Antibody Fv variants against Gp42 from Mycobacterium avium

The starting antibody Fv covered a largely helical surface of Gp42, a protein from Mycobacterium avium. A methionine, a phenylalanine and a tryptophan gave this surface its hydrophobic character, and acidic side chains lay around them. Binding was never measured, and all structures and outcomes described here came from a prediction model.

Target sequence: MCRPTLCWNADNVAMLMEFRDIRNRAALAKAINWPRTTVYRSFNEDWSGRVRMEVLVAMSVTFDVPIGWLVLDPQER

Starting Fv: VH: EVQLVESGGGLVQPGGSLRLSCAASGFTLSSYVMHWVRQAPGKGLEWVASIKVKSGRTSYADSVKGRFTISADTSKNTAYLQMNSLRAEDTAVYYCARLEPIFSPRGTPFFLLLYWGQGTLVTVSS VL: DIQMTQSPSSLSASVGDRVTITCRASQSIYDFLAWYQQKPGKAPKLLIYSASTLQSGVPSRFSGSRSGTDFTLTISSLQPEDFATYYCQQYFNFFRLTFGQGTKVEIK

Predicted starting complex, target first:
Amino acid sequence: MCRPTLCWNADNVAMLMEFRDIRNRAALAKAINWPRTTVYRSFNEDWSGRVRMEVLVAMSVTFDVPIGWLVLDPQER
Amino acid sequence: EVQLVESGGGLVQPGGSLRLSCAASGFTLSSYVMHWVRQAPGKGLEWVASIKVKSGRTSYADSVKGRFTISADTSKNTAYLQMNSLRAEDTAVYYCARLEPIFSPRGTPFFLLLYWGQGTLVTVSS
Amino acid sequence: DIQMTQSPSSLSASVGDRVTITCRASQSIYDFLAWYQQKPGKAPKLLIYSASTLQSGVPSRFSGSRSGTDFTLTISSLQPEDFATYYCQQYFNFFRLTFGQGTKVEIK
Repeated sequence: MCRPTLCWNADNVAMLMEFRDIRNRAALAKAINWPRTTVYRSFNEDWSGRVRMEVLVAMSVTFDVPIGWLVLDPQER
Repeated sequence: EVQLVESGGGLVQPGGSLRLSCAASGFTLSSYVMHWVRQAPGKGLEWVASIKVKSGRTSYADSVKGRFTISADTSKNTAYLQMNSLRAEDTAVYYCARLEPIFSPRGTPFFLLLYWGQGTLVTVSS
Repeated sequence: DIQMTQSPSSLSASVGDRVTITCRASQSIYDFLAWYQQKPGKAPKLLIYSASTLQSGVPSRFSGSRSGTDFTLTISSLQPEDFATYYCQQYFNFFRLTFGQGTKVEIK
């Protein structure tokens, strides 16, 4: 459930993860150099969830993708 | 050389079924996302279905959901579109296309349809 | 879904004319916009990606630009081989693609 907060674009994140051969959230935590607990709070297993800013920045920097591509725009329907 | 060849089109009655094939050569299908895109006579392009071949994950346009099934057989390097409960509005040339994951210098992903097949005509008519 | 509104649906032009085709996205798609050319009986051919980047082998008379959610394909000096139908296509959502309705460019 994505309330009026920023949520991950699960489809785009999942494609990025598969392209970069990142199989699960533990592997993501290692790749972006953040604790597993931080990543697990932000991501469900299907790459949905609420965006945590530190994770968003780490993903954008680590994978060299724009932050807008990783998230759902709360104003768009 | 990358090539996609569609086959399996033809004339079918409303309510009928047809299976389209997209034979790939010059690359290994398992590494890609494949799309089916159709074009009704004299009309524009309409995306139909996608499959991420490695995972088996699929997506469908609302107009075909529940009636069409996209699949792939990596041993034959071929993608398929199973079309059931066909309607007159499904009449079109059906193209398969390979999604190209191109990343910019900043790493921005571009997912483009660079390689297309020649198309196969499906006619749904009583 | 992300809707792409393309205009005009058709236009007539003479060789040498400057031709402009527009596409509007129903939401921000950044630069995740491609332009395709399609001739009768042929599959679409990629012309431009990332809103403004020419695909290899595409003549420099083709150009693309973006202003917010408005995208423009321009042919600076129309040639006989440019009479075709042109489509925009968003790939912001790579798993649910959408195309504009198409613009047929005809000989005047």

Numbering runs sequentially along each chain and follows no antibody scheme. Binder residues carry H: for the heavy chain or L: for the light chain, while target residues have no prefix.

In the starting model, H:Lys52 and H:Arg57 of CDR-H2 formed salt bridges with Glu18 and Asp11, respectively. In CDR-H3, H:Phe103 lay against Phe19, H:Thr108 made a backbone hydrogen bond with Asp64, and H:Pro109 and H:Phe111 met Trp69, the latter also reaching Met15. L:Phe32 and L:Phe92 contacted Trp69 too, L:Tyr30 touched Gly68, and L:Phe94 covered Asp11, Asn12 and Met15. Each mutant was built on the best design so far and compared with it.

Mutant 1. With H:K52W applied, predicted binding to the target was maintained. This CDR-H2 position gave up its salt bridge with Glu18, and the indole instead rested against Met15 and Glu18. L:Phe94 also lost touch with Asn12. Nonpolar contact seemed to make up for the charge pair without exceeding it, and the starting design was kept.

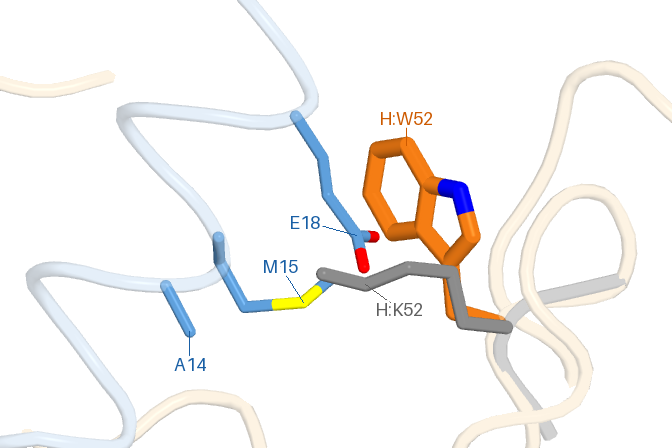
H:K52W beside Ala14, Met15 and Glu18, with the old side chain in gray, the new one in orange and target residues in blue. In every panel, a dashed line is a polar contact in that particular model; the discussion ignores those that don't recur across predictions.

Mutant 2. Looking at H:K52W + L:F92W, the computed binding verdict was favorable. In CDR-L3, L:Phe92 had touched only Trp69, whereas L:Trp92 spread across Pro66, Gly68 and Trp69 and made a backbone hydrogen bond to Trp69. H:Trp52 met Ala14, Met15 and Glu18, H:Lys54 took over the salt bridge with Glu18, and L:Phe32 reached Pro66. Since H:K52W alone had been neutral, L:F92W made the difference in this background, probably because a broad indole suits the surface left open by proline and glycine. Both substitutions were carried forward.

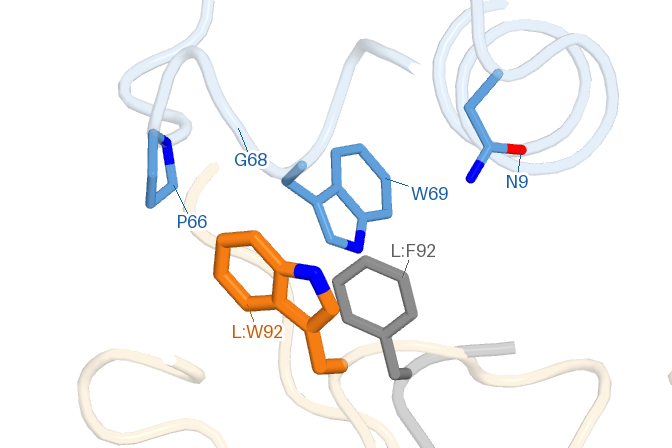
L:F92W with target residues Asn9, Pro66, Gly68 and Trp69.

Mutant 3. With H:F103E + L:F32R, the binder was predicted to rank below the best design so far. H:Glu103 only grazed Phe19, where the phenyl ring had sat firmly. In CDR-L1, L:Arg32 kept a faint contact with Pro66 and none with Trp69, from which H:Phe111 also withdrew. New hydrogen bonds to Glu18 and Arg20 did not compensate. Both substitutions put charge against nonpolar surface, a plausible cause, but their shares could not be separated. Neither was kept.

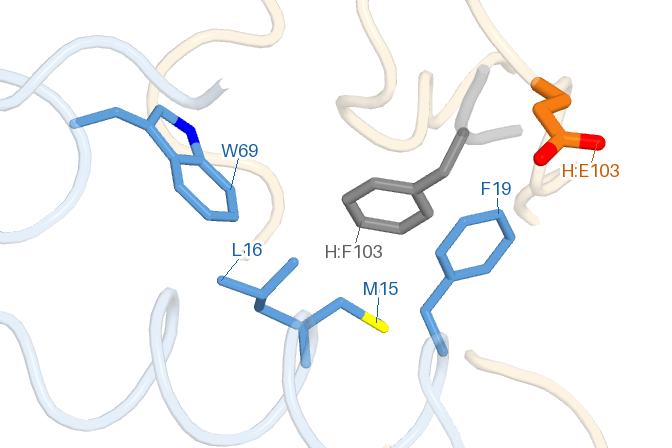
H:F103E with target residues Met15, Leu16, Phe19 and Trp69.

Mutant 4. With L:F32Y installed, the design was modelled as an equivalent binder. The tyrosine held the contact with Trp69 but lost the one phenylalanine had made with Pro66. Retaining the aromatic ring was apparently enough to preserve binding, and the hydroxyl brought no evident benefit. Mutant 2 remained the best design so far.

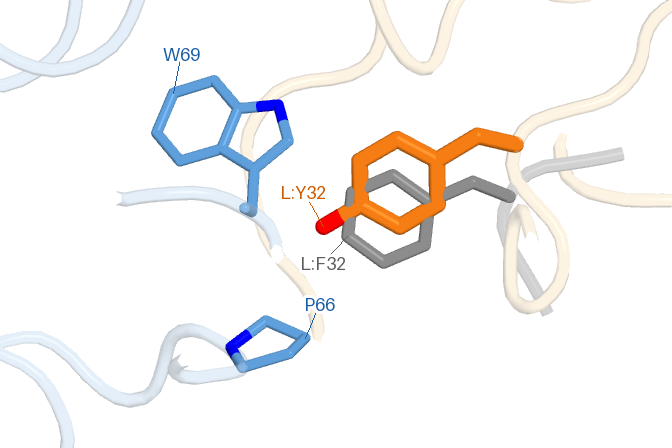
L:F32Y next to Pro66 and Trp69 of the target.

Mutant 5. With H:V33I applied, binding was expected to stay about the same. Valine and isoleucine both touched Met15 from CDR-H1, so the extra carbon found no new partner. Elsewhere, H:Arg57 settled against Asp11 and L:Phe94 reached Trp69, while H:Lys54 lay less closely against Glu18. The substitution was not adopted.

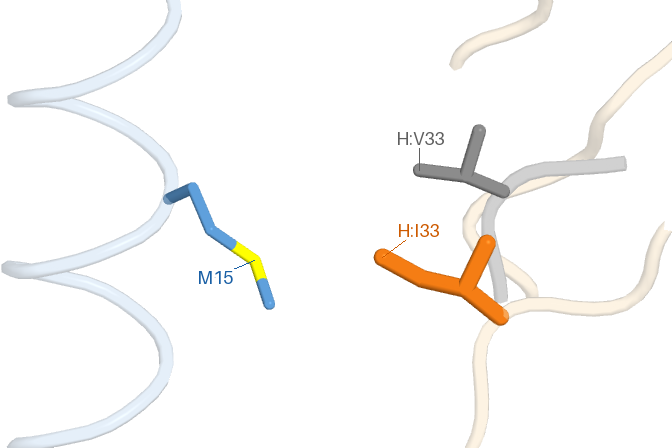
H:V33I next to Met15 of the target.

Mutant 6. For H:R106E + L:W92Y, the predicted verdict was strongly unfavorable. Beforehand, H:Arg106 in CDR-H3 had only brushed Asp64, while L:Trp92 had covered Pro66, Gly68 and Trp69. The model could not place the mutant reliably, so its contacts offered no explanation. Glutamate might have been repelled by Asp64, and tyrosine might have covered less than the indole, but neither substitution was tried alone. Both were dropped.

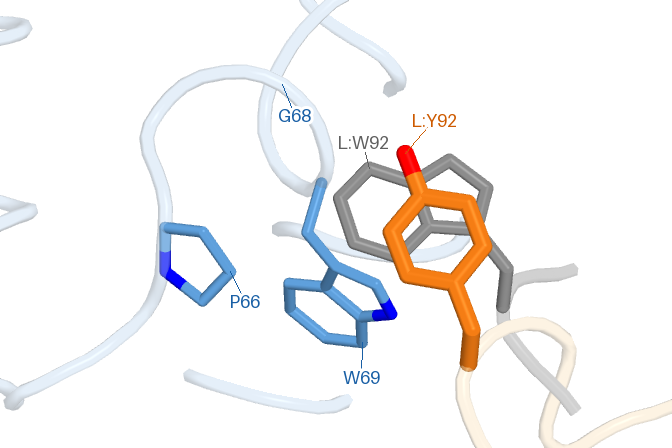
L:W92Y with target residues Pro66, Gly68 and Trp69.

Mutant 7. With L:W92L, the binder fell below the best design so far in predicted binding. Leucine still touched Trp69 but no longer reached Pro66 or Gly68, and the backbone hydrogen bond went to Asn12 in place of Trp69. L:Tyr30 shifted from Pro66 to Gly68. Hydrophobicity alone seemed insufficient at a position that called for a large, flat side chain, and the tryptophan stayed.

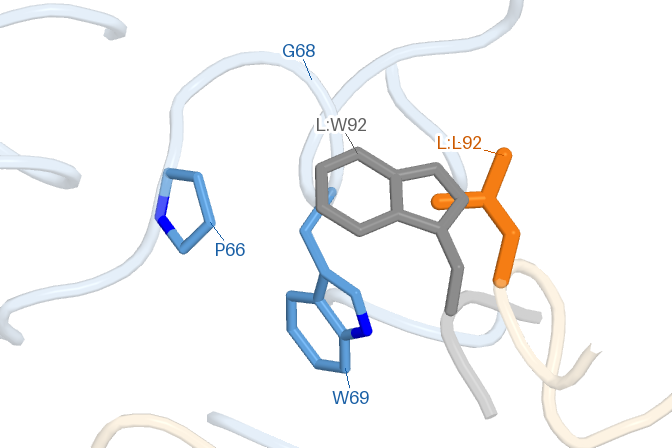
L:W92L with target residues Pro66, Gly68 and Trp69.

Mutant 8. With H:S55R installed, the design was predicted to be a superior binder. The serine in CDR-H2 had made no lasting contact with the target. Arginine lay along Ala14 and hydrogen-bonded to the backbone of Asp46 in a target loop, and H:Trp52 gained contact with Asp11. Its length and hydrogen-bond donors probably let a previously idle position extend the interface. This became the best design so far.

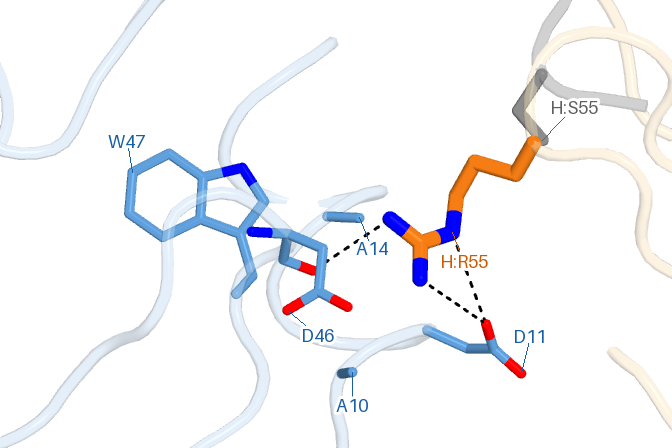
H:S55R with target residues Ala10, Asp11, Ala14, Asp46 and Trp47.

Mutant 9. With H:T108V applied, computed binding was essentially unchanged. The threonine in CDR-H3 had hydrogen-bonded to Asp64, including its backbone. Valine, similar in shape but lacking the hydroxyl, leaned on Val65 and Trp69 instead, while L:Phe32 lost Pro66. Polar and nonpolar contacts appeared roughly interchangeable here, and threonine was retained.

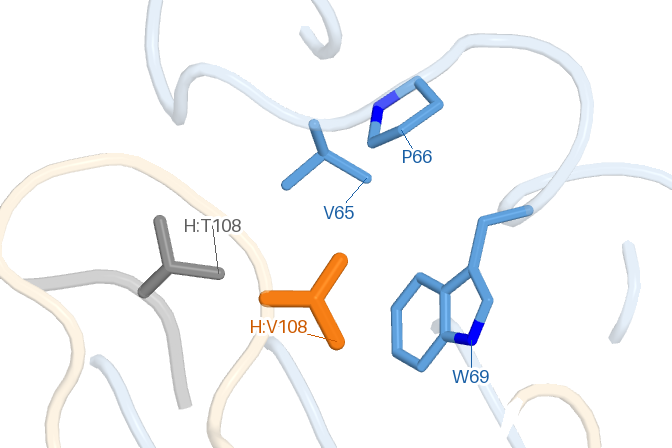
H:T108V near Val65, Pro66 and Trp69, with the old binder laid onto the new pose.

Mutant 10. Looking at L:F32Y, now alongside H:Arg55, the modelled verdict was favorable. This time tyrosine kept both of the phenylalanine's partners, Pro66 and Trp69. H:Phe103 gained contact with Arg20, and H:Trp52 lost Asp11. No hydrogen bond from the new hydroxyl appeared, so the contacts explained the gain only in part. The contrast with mutant 4 suggested that the effect depended on the rest of the binder. L:F32Y was carried forward.

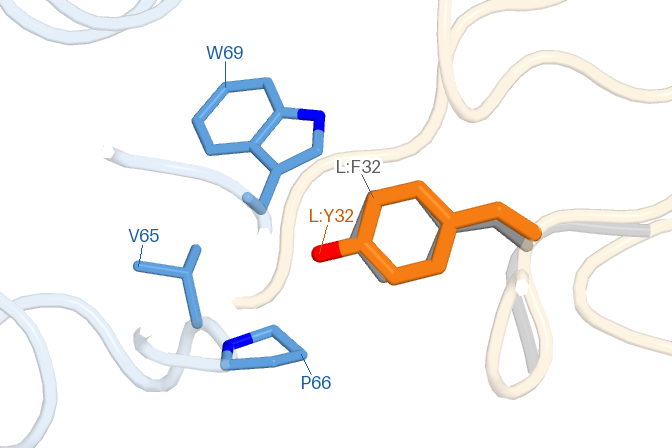
L:F32Y with target residues Val65, Pro66 and Trp69.

Mutant 11. With L:W92L + L:F94L, the binder was expected to rank far below the best design so far. L:Leu92 again gave up Pro66 and Gly68, keeping Trp69 and moving its backbone hydrogen bond to Asn12. Its CDR-L3 neighbor L:Leu94 retained Asn12 and Met15 but lost Asp11 and Trp69. H:Val33 and H:Leu99 closed on Met15 and H:Trp52 on Glu18, while H:Arg55 left Ala14. Thinner cover around Trp69 was a likely cause, though this pair alone could not apportion the loss. It was discarded.

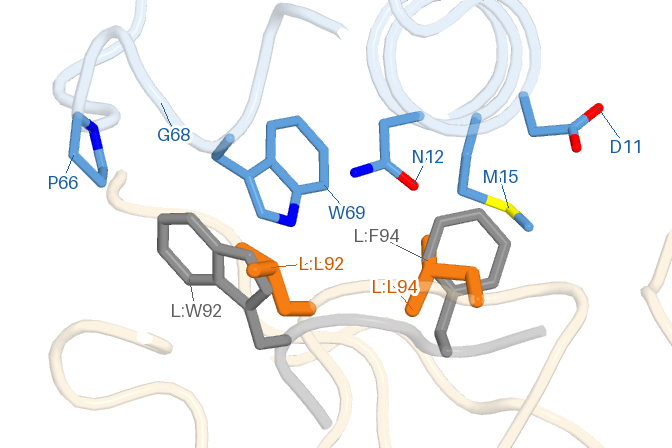
L:W92L + L:F94L with target residues Asp11, Asn12, Met15, Pro66, Gly68 and Trp69.

Mutant 12. With only L:F94L installed, the prediction was for an equivalent binder. Phenylalanine had touched Asp11, Asn12, Met15 and Trp69, whereas leucine held just Met15. H:Val33 and H:Leu99 again moved onto Met15, and H:Trp52 onto Glu18, which may have offset the smaller side chain. The salt bridge that H:Arg106 had by now formed with Asp64 disappeared with no evident net cost. L:Phe94 was kept.

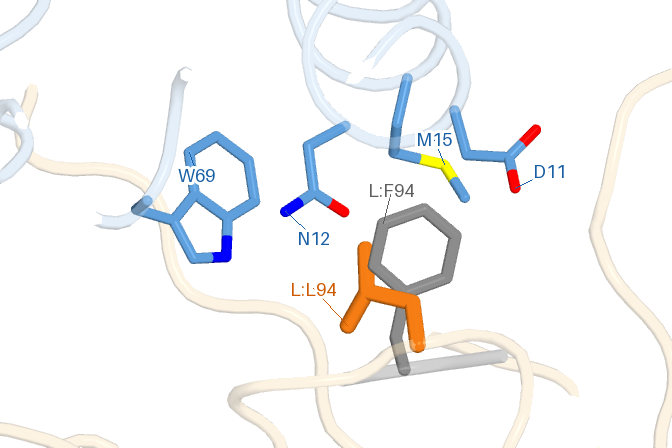
L:F94L with target residues Asp11, Asn12, Met15 and Trp69.

Mutant 13. With L:W92L applied alone to the best design so far, predicted binding was greatly reduced. The indole's contacts with Pro66 and Gly68 and the hydrogen bond to Trp69 were gone, and leucine merely skimmed Asn12 and Trp69. CDR-H3 also loosened, losing contacts with Phe19, Arg20 and Asp64, although H:Pro109 reached Trp69 and L:Tyr30 reached Gly68. This substitution was thus enough to account for mutant 11, and L:Trp92, which was retained, appeared to steady the wider interface.

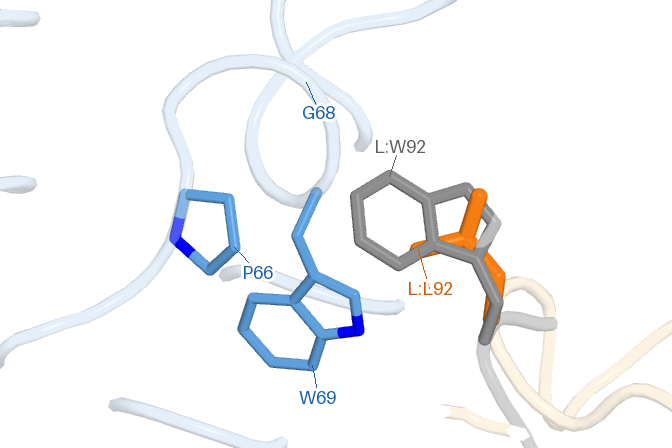
L:W92L beside Pro66, Gly68 and Trp69 of the target.

Mutant 14. For H:F103E + L:F94L, the computed binding verdict was unfavorable. H:Glu103 stayed against Phe19 and turned the contact with Arg20 into a salt bridge. L:Leu94 kept Asn12, Met15 and Trp69 but not Asp11, and the heavy chain added contacts with Met15, Glu18 and Phe19. Because L:F94L alone had been neutral, the loss pointed to H:F103E. An exposed charge pair was probably a poor exchange for an aromatic ring beside Phe19. Neither substitution was adopted.

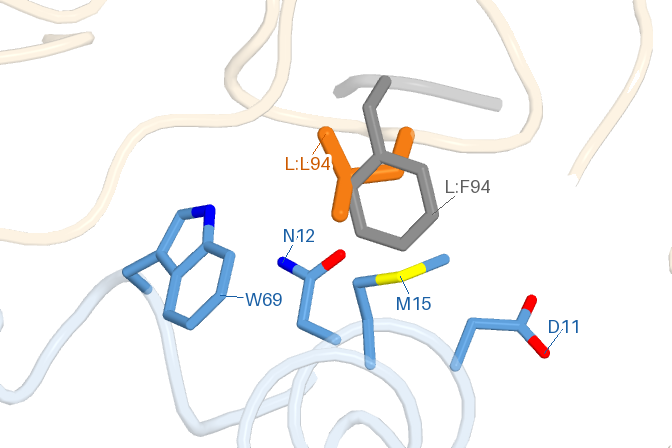
L:F94L among target residues Asp11, Asn12, Met15 and Trp69.

Mutant 15. With H:R57S + H:F103E, the binder was modelled as weaker than the best design so far. Serine hardly reached Asp11, with which arginine had formed a salt bridge, and H:Glu103 touched Phe19 but not Arg20. CDR-H3 rearranged around Asp64 and Val65, and H:Arg55 picked up Ala10. The result matched the other mutants containing H:F103E, so the separate cost of H:R57S remained unknown. Both were set aside.

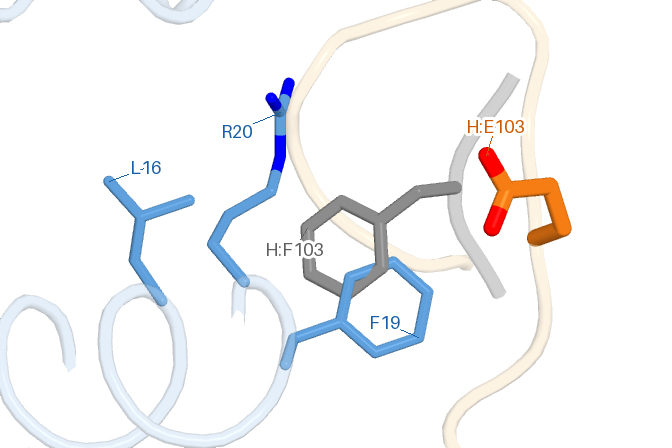
H:F103E with target residues Leu16, Phe19 and Arg20.

Mutant 16. With H:P109F installed, the design was expected to be an inferior binder. Proline had touched Val65, whereas phenylalanine reached Met15, Leu16, Phe19 and Trp69. Despite this broader hydrophobic contact, H:Thr108 lost its hydrogen bond to Asp64 and L:Phe94 lost Trp69. Proline may have held CDR-H3 in a useful shape, or the new ring may have crowded its neighbors, but the contacts did not settle this. H:Pro109 stayed.

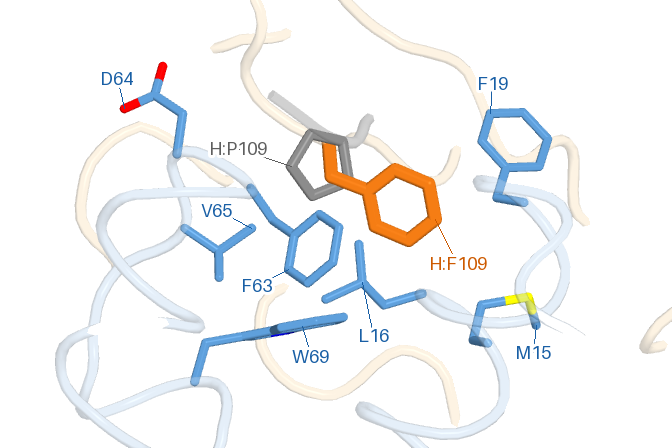
H:P109F with target residues Met15, Leu16, Phe19, Phe63, Asp64, Val65 and Trp69.

Mutant 17. With L:Y32I applied, modelled binding dropped sharply. Tyrosine had lain against Pro66 and Trp69, while isoleucine made no persistent target contact. H:Arg106 and H:Thr108 lost their bonds to Asp64, and L:Phe94 left Trp69. The shorter, branched side chain apparently could not span the gap that either aromatic ring had filled, and it was not kept.

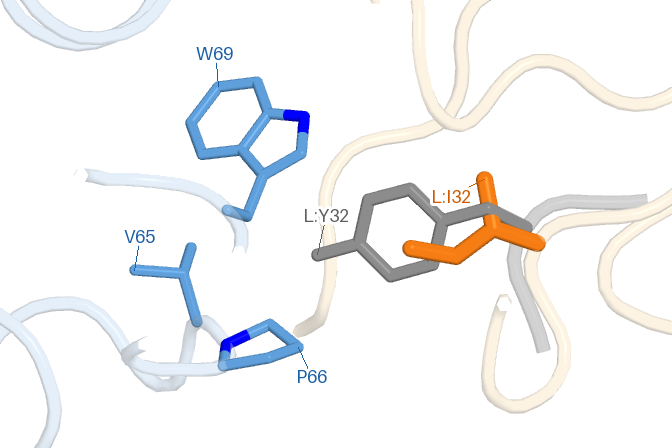
L:Y32I with target residues Val65, Pro66 and Trp69.

The best design overall was mutant 10, which carried H:K52W + H:S55R + L:F32Y + L:F92W. It was predicted to bind far better than the starting Fv, although confidence in its modelled interface was only moderate.

Final Fv: VH: EVQLVESGGGLVQPGGSLRLSCAASGFTLSSYVMHWVRQAPGKGLEWVASIWVKRGRTSYADSVKGRFTISADTSKNTAYLQMNSLRAEDTAVYYCARLEPIFSPRGTPFFLLLYWGQGTLVTVSS VL: DIQMTQSPSSLSASVGDRVTITCRASQSIYDYLAWYQQKPGKAPKLLIYSASTLQSGVPSRFSGSRSGTDFTLTISSLQPEDFATYYCQQYWNFFRLTFGQGTKVEIK

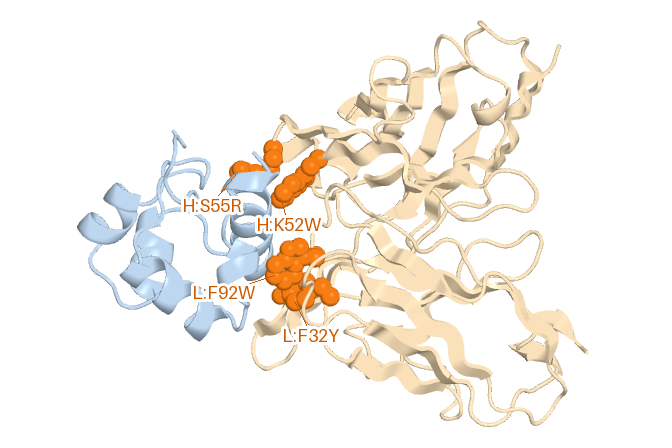
The whole final complex, with the target in pale blue, the binder in pale orange and side chains that differ from the start as orange spheres.

Above all, the predictions favored aromatic cover of the Pro66, Gly68 and Trp69 patch, with tryptophan at L:92 and a ring at L:32, preferably tyrosine in the final background. Along the helix bearing Met15 and Phe19, they favored phenylalanine at H:103 and arginine at H:55, which reached past Ala14 to the Asp46 backbone. H:Phe111 bridged Met15 and Trp69, and H:Lys54, H:Arg57 and H:Arg106 paired with Glu18, Asp11 and Asp64, but none of these was varied alone. There was latitude for lysine or tryptophan at H:52, valine or isoleucine at H:33, threonine or valine at H:108, and phenylalanine or leucine at L:94. The predictions argued against leucine at L:92, isoleucine at L:32, glutamate at H:103, and replacing H:Pro109 with a bulky ring, even one that touched more of the target.